The binder covered a surface of a DUF1488 domain-containing protein from Burkholderiaceae made up of a helical face and the strand beside it, where small and hydrophobic side chains lay among charged ones. No assay was run, and all structures and effects on binding were predicted by a model.

Target sequence: MRENIQKLYQARIHTFTPECVELQDGTFHFHLRHAVEGTLPSADKLYDIGIFSTSQEGHEAALAYGDKYIAEHKFGI

Starting binder, a 117-residue nanobody: DVQLVESGGGVVQPGGSLRLSCVASGYTSSILLMGWYRQAPGKEREKVAHITAFGRIVYADSAKGRFTISRDESKNTVYLQMNSLRPEDTAAYYCRALSDIGMRFYWGQGTLVTVSS

In silico complex, binder last:
């Protein structure tokens, strides 16, 4: 399972990482974290992905979101 | 809003082949991934395969080597080519799409595949 997306843009590595929290009902709330090489973690952006029944499903959804929005230039890269 | 319509199910002998189709309509540009699930009688629905908007493909272990997921140029139609079919592949096969509008799943009505000698 692919761990994250990395893209070189303007000489910096941009990393998009799925992250989740397990909720009380056993479902998983996923975000996609966008970090830029050489910036502080406090500058990371979090994109809300949603709630999924398994961690595998949410992870793949977050990666699919990242791939699509990178290709459509919606992250500015 | 996305609508999904499956077709291509039927009855085949073991070792046979079938090709399933799923046609998406509505806000298809919102689709992040499309895939196939199946549910045999008395069993839980399980993933078979999916393909993302950028062509990343994932197969369940039971499908590897025998099933191929693909899509047409429009990216609105997804296919499941099923070869070397076995009795345990008998199930209702459902198309599913994930939309990035609300991060919602949409399901088709299903198409029945029966593999029997």
């Amino acid at each position: 399972m692919r761990e994250n997306i990395q893209k070189l843009y303007q000489a910096r590595i941009h990393t998009f990482t799925p992250e989740c929290v397990e909720l009380q009902d056993g479902t998983f709330h996923f975000h996609l974290r966008h970090a830029v090489e050489g910036t502080l973690p406090s500058a990371d952006k979090l994109y809300d992905i949603g709630i999924f029944s398994t961690s595998q499903e949410g992870h793949e959804a977050a990666l699919a979101y990242g791939d699509k929005y990178i290709a459509e230039h919606k992250f500015g890269i | 809003d996305v609508q999904l319509v499956e077709s291509g199910g039927g009855v085949v002998q073991p070792g046979g082949s079938l090709r399933l189709s799923c046609v998406a309509s509505g806000y298809t540009s919102s689709i992040l991934l499309m895939g196939w699930y199946r549910q045999a009688p008395g069993k839980e629905r399980e993933k078979v395969a999916h393909i993302t908007a950028f062509g990343r493909i994932v197969y369940a272990d039971s499908a590897k080597g025998r099933f191929t997921i693909s899509r047409d140029e429009s990216k609105n139609t997804v296919y499941l080519q099923m070869n070397s079919l076995r009795p345990e592949d008998t199930a209702a096969y459902y198309c599913r799409a994930l939309s990035d509008i609300g991060m919602r799943f949409y399901w088709g009505q299903g198409t029945l595949v029966t593999v029997s000698s």

Numbering ran sequentially along each chain and followed no antibody scheme. Every substitution was made in the binder, on the best design so far. At the start, the binder's CDR1 lay against target Ala64, Tyr65 and Lys68, and its CDR2 against Arg2, Glu60, Asp67, Lys68 and Ala71. CDR3 reached from the helical face to the target's strand residues Ile49 and Phe52.

The first design, with arginine 96 to lysine and phenylalanine 105 to tyrosine in CDR3, was predicted to be a better binder than the start. Lys96 kept the salt bridge to target Glu57 and also packed against it. Tyr105 retained the contacts with target Phe52 and Glu57 and added a hydrogen bond to the Glu57 backbone, while binder Ser29 lost its hydrogen bond to target Lys68. Both substitutions were carried forward, their separate contributions unknown.

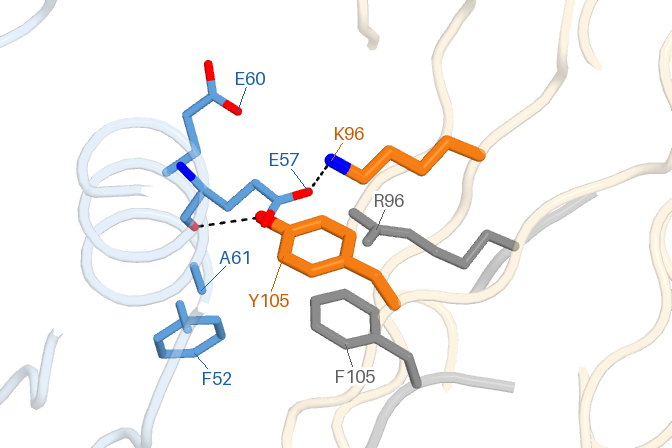
Arginine 96 to lysine and phenylalanine 105 to tyrosine near target Phe52, Glu57, Glu60 and Ala61, with old side chains gray, new ones orange and target residues blue. In every panel, a dashed line is a polar contact in that particular model; the text counts only contacts that most of the models share.

Histidine 50 to asparagine with phenylalanine 54 to asparagine, both in CDR2, was expected to leave binding about the same. Asn50 only grazed target Glu60, and Asn54 kept Asp67 but lost Lys68 and Ala71. A hydrogen bond from binder Asp100 to target Tyr69 may have compensated. Neither substitution was kept.

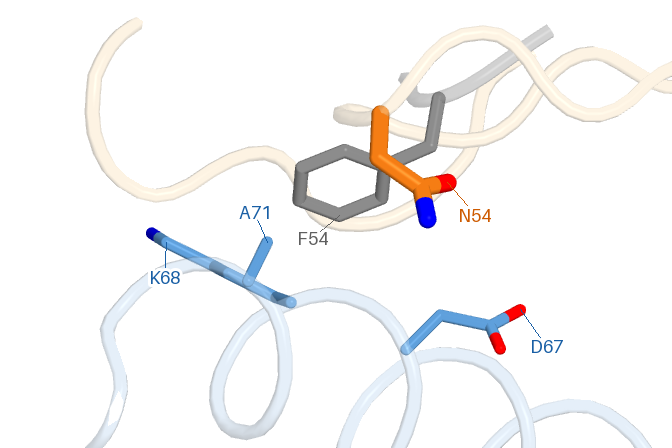
Phenylalanine 54 to asparagine, with target Asp67, Lys68 and Ala71.

Carrying aspartate 100 to leucine and tyrosine 105 to phenylalanine, the binder formed a far weaker predicted interaction than the best design so far. It could not be placed reliably on the target. The substitutions removed the CDR3 carboxylate that had paired with target Lys68 and the hydroxyl near Glu57.

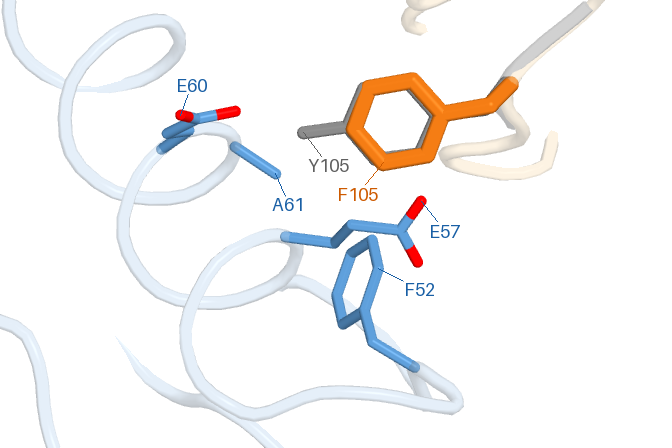
Tyrosine 105 to phenylalanine, with target Phe52, Glu57, Glu60 and Ala61.

For leucine 98 to serine with aspartate 100 to leucine, the prediction was greatly reduced binding. The binder's position was again uncertain. Besides removing the acid, this design put a small polar group where Leu98, in CDR3, had covered target Ala61.

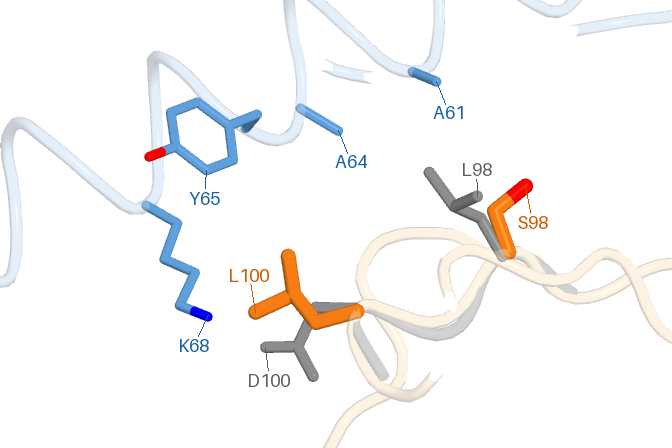
Leucine 98 to serine and aspartate 100 to leucine, laid onto the earlier design's pose, with target Ala61, Ala64, Tyr65 and Lys68.

Leucine 32 to arginine in CDR1, with phenylalanine 54 to tyrosine, was predicted to render the binder far less potent. No dependable complex emerged. Leu32 had rested on target Ala64 and Lys68, so arginine may have brought an unfavorable positive charge beside that lysine.

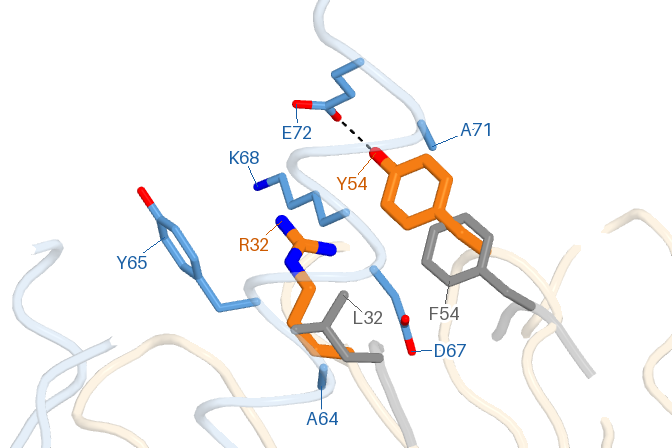
Leucine 32 to arginine and phenylalanine 54 to tyrosine, with target Ala64, Tyr65, Asp67, Lys68, Ala71 and Glu72.

With phenylalanine 54 to tyrosine and tyrosine 105 to arginine, the modelled complex held less tightly than that of the best design so far. Tyr54 kept target Lys68 and Ala71 but lost Asp67. Arg105 still touched target Phe52, but left Glu57 and hydrogen-bonded to the Ile51 backbone, apparently a poor exchange.

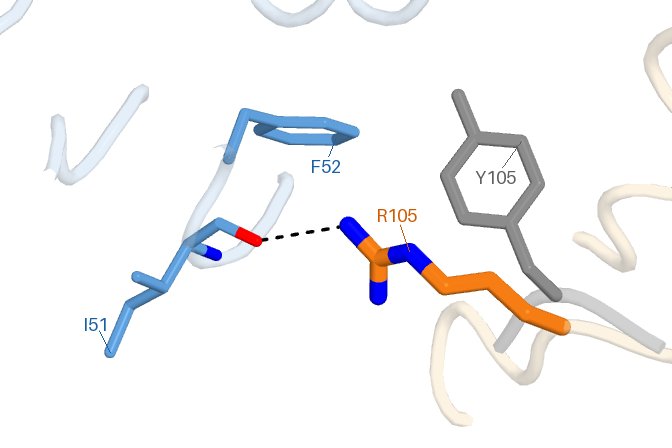
Tyrosine 105 to arginine, with the old binder laid onto the new pose, beside target Ile51 and Phe52.

The design with phenylalanine 54 to tyrosine and leucine 98 to arginine was computed to be a far worse binder. Its orientation was unresolved. Tyr54 had allowed a defined complex in the preceding design, which cast suspicion on placing a charge over nonpolar target Ala61.

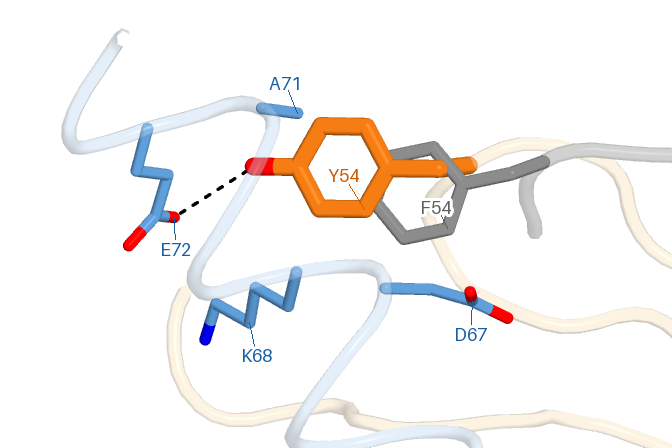
Phenylalanine 54 to tyrosine, with target Asp67, Lys68, Ala71 and Glu72.

Leucine 32 to tyrosine with histidine 50 to asparagine was expected to weaken binding greatly. No reliable contacts could be assigned. Because Asn50 had been tolerated in another pairing, the likelier cause was a ring too bulky for the space against target Ala64 and Lys68.

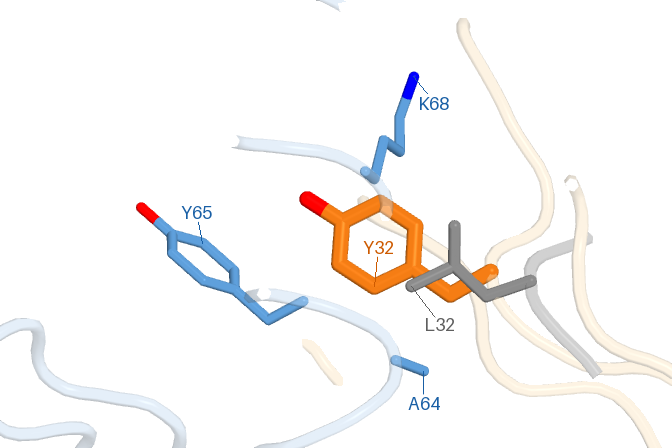
Leucine 32 to tyrosine, with target Ala64, Tyr65 and Lys68.

Carrying tyrosine 105 to alanine alone, the binder formed a weaker predicted interaction. Ala105 made no lasting contact, giving up the packing on target Phe52 and Glu57 and the backbone hydrogen bond. Hydrogen bonds gained from binder Tyr37 to target Glu57 and binder Ser29 to target Lys68 evidently did not make up the loss.

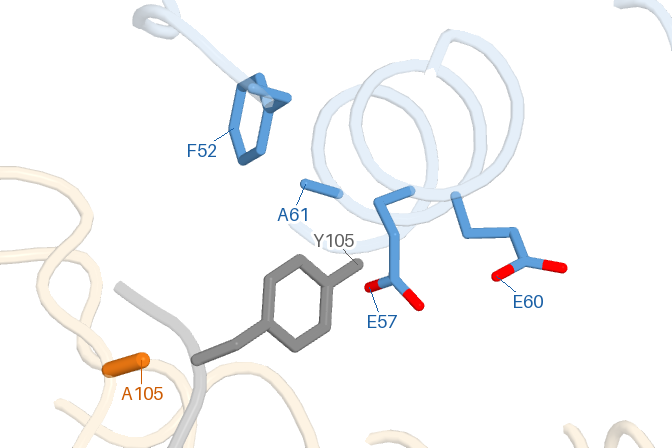
Tyrosine 105 to alanine, with target Phe52, Glu57, Glu60 and Ala61.

For arginine 56 to glutamate in CDR2 with methionine 103 to phenylalanine in CDR3, the prediction was sharply reduced binding. Although glutamate removed a like charge beside target Arg2, no credible arrangement was found. Met103 had lain against target Ile49, Ala61 and Tyr65, and the effect of its replacement could not be separated from the charge reversal.

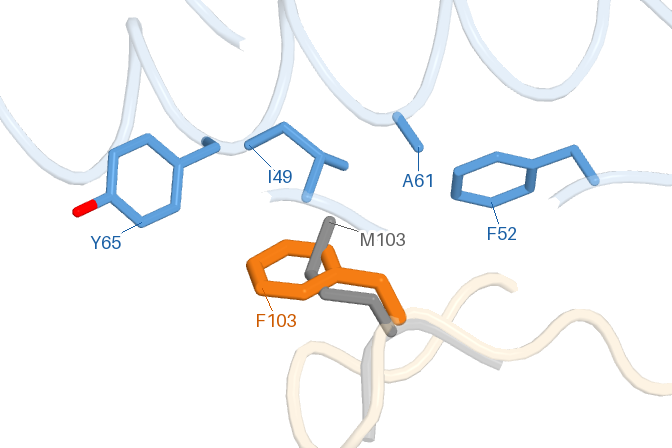
Methionine 103 to phenylalanine, with target Ile49, Phe52, Ala61 and Tyr65.

Leucine 98 to valine with aspartate 100 to tryptophan was predicted to make the binder far less potent. The complex was poorly defined. Valine shortened the reach toward target Ala61, and tryptophan put a bulky neutral ring where an acid had faced Lys68.

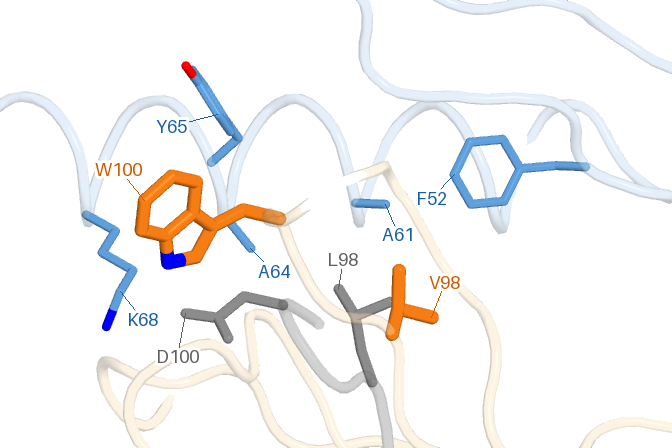
Leucine 98 to valine and aspartate 100 to tryptophan, with target Phe52, Ala61, Ala64, Tyr65 and Lys68.

With phenylalanine 54 to tyrosine and methionine 103 to tryptophan, the complex was modelled as less tight. Trp103 added packing on target Gly50 and Phe52 and a hydrogen bond to the Ile49 backbone. Tyr54 lost target Asp67 but hydrogen-bonded to Glu72, and binder Lys96 lost its packing on target Glu57. These largely richer contacts did not explain the decline.

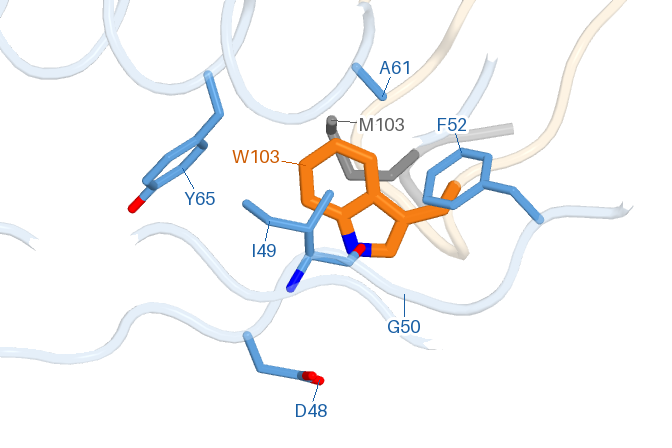
Methionine 103 to tryptophan, with target Asp48, Ile49, Gly50, Phe52, Ala61 and Tyr65.

The design with threonine 52 to serine in CDR2 and leucine 98 to tyrosine was predicted to be a better binder than the best design so far. Ser52 merely brushed target Asp67, where threonine had made no stable contact. Tyr98 kept target Ala61, reached Phe52 and hydrogen-bonded to the Ile49 backbone. Spanning helix and strand was a plausible source of the gain, though not tested alone. Both substitutions were carried forward.

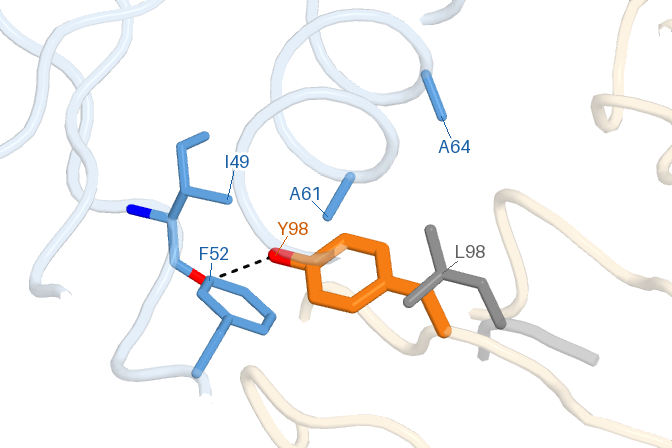
Leucine 98 to tyrosine, with target Ile49, Phe52, Ala61 and Ala64.

Arginine 56 to phenylalanine with tyrosine 98 to isoleucine was expected to weaken binding severely. The binder found no convincing position. Arg56 had by then formed a salt bridge with target Asp67, and neither that nor the Tyr98 bond to the target's strand was possible with hydrocarbon side chains.

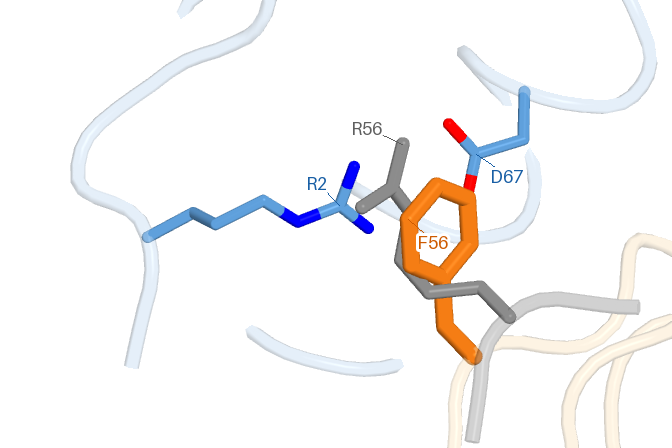
Arginine 56 to phenylalanine, with target Arg2 and Asp67.

Carrying tyrosine 98 to phenylalanine and aspartate 100 to arginine, the binder formed a far weaker computed interaction. Its placement was unreliable. Phe98 lacked the hydroxyl for bonding to target Ile49, and Arg100 may have been repelled by target Lys68.

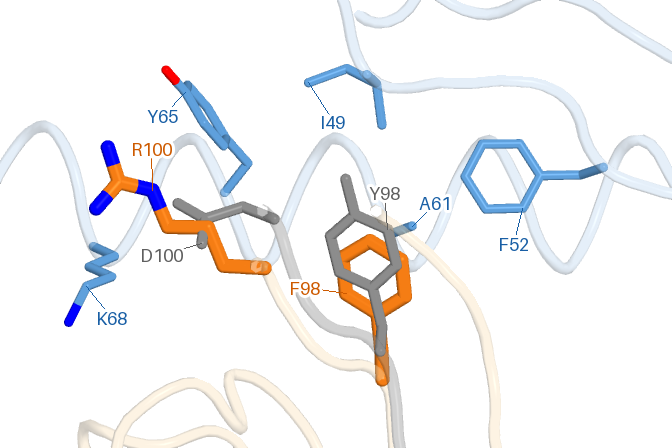
Tyrosine 98 to phenylalanine and aspartate 100 to arginine, with target Ile49, Phe52, Ala61, Tyr65 and Lys68.

For tyrosine 98 to leucine with aspartate 100 to leucine, the prediction was much reduced binding. Leu98 retained only target Ala61, losing Ile49 and Phe52. Leu100 lay against target Lys68 without a salt bridge and lost Tyr65. Binder Leu32 and Leu33 also shed contacts, suggesting a wider loosening.

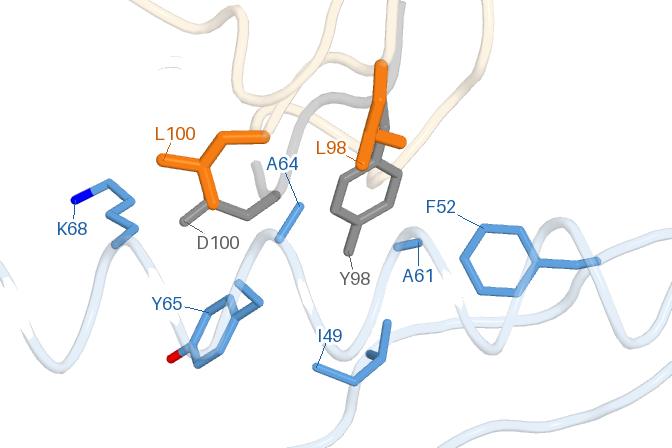
Tyrosine 98 to leucine and aspartate 100 to leucine, with target Ile49, Phe52, Ala61, Ala64, Tyr65 and Lys68.

Phenylalanine 54 to proline was predicted to render the binder more potent than the best design so far. Pro54 kept target Asp67 and Ala71 but lost Lys68. Binder Tyr105 gained a hydrogen bond to the target Ala61 backbone, while binder Asp100 lost its salt bridge. The compact, rigid ring may have steadied CDR2 and let the binder settle differently. The substitution was carried forward.

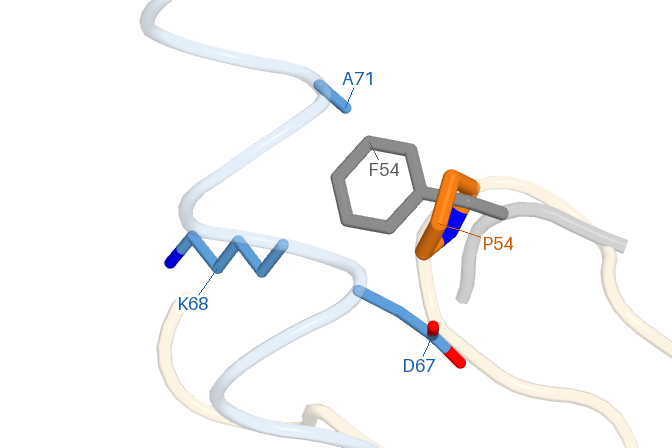
Phenylalanine 54 to proline, with target Asp67, Lys68 and Ala71.

With serine 52 to histidine and arginine 56 to methionine, the modelled complex held less tightly. His52 packed on target Ala64 and Asp67 and hydrogen-bonded to the latter, but Met56 only skimmed Arg2 and Asp67, forfeiting the salt bridge. Binder Pro54 also lost target Ala71, and binder Tyr105 its bond to target Ala61.

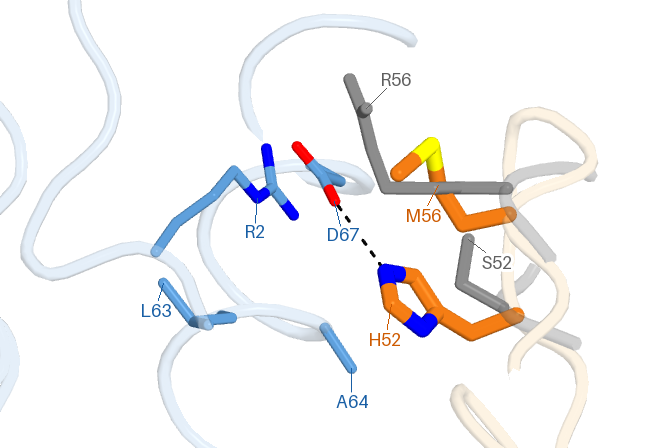
Serine 52 to histidine and arginine 56 to methionine, with target Arg2, Leu63, Ala64 and Asp67.

The design with arginine 56 to tryptophan alone was computed to be a far worse binder. No trustworthy complex was obtained. As with the other replacements here, the result suggested that a positive charge near target Asp67 was worth its proximity to Arg2.

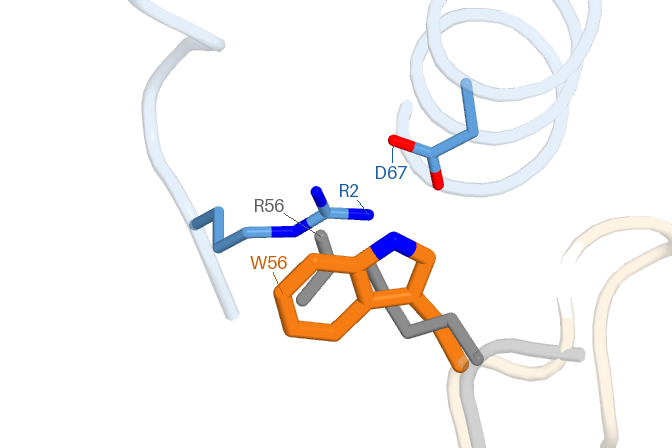
Arginine 56 to tryptophan, with target Arg2 and Asp67.

The best design overall combined Ser52, Pro54, Lys96, Tyr98 and Tyr105. It was predicted to bind far better than the start, through a confidently modelled interface.

Final sequence: DVQLVESGGGVVQPGGSLRLSCVASGYTSSILLMGWYRQAPGKEREKVAHISAPGRIVYADSAKGRFTISRDESKNTVYLQMNSLRPEDTAAYYCKAYSDIGMRYYWGQGTLVTVSS

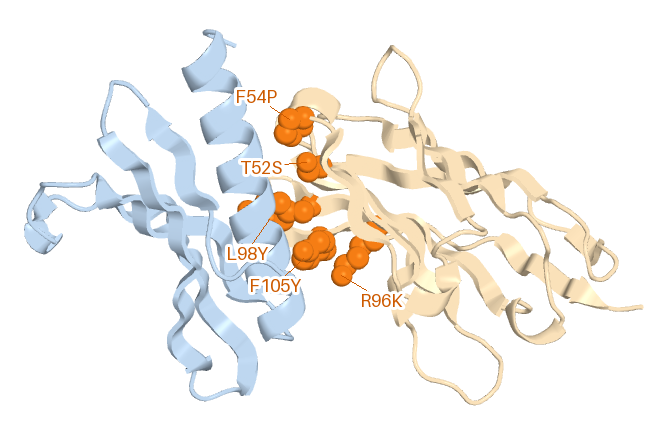
The whole final complex, with the target pale blue, the binder pale orange and side chains that differ from the start as orange spheres.

The predictions favored tyrosines at binder positions 98 and 105, packing on target Phe52 and Ala61 while hydrogen-bonding to the backbone at Ile49, Glu57 and Ala61. They also favored positive residues facing the target's acids: Lys96 at Glu57 and Arg56 at Asp67, joined in the final complex by framework Lys47 at Glu60. Compact proline suited position 54, against target Asp67 and Ala71.

Leu32 over target Ala64, Met103 along the strand and Asp100 beside target Tyr65 appeared best retained, although each was replaced only alongside another substitution. Every design lacking Asp100 fared far worse, yet its salt bridge proved dispensable. The predictions argued against losing the ring at 105 or the charge at 56 and, less directly, against small or charged residues at 98 and bulky or positive ones at 32 and 100.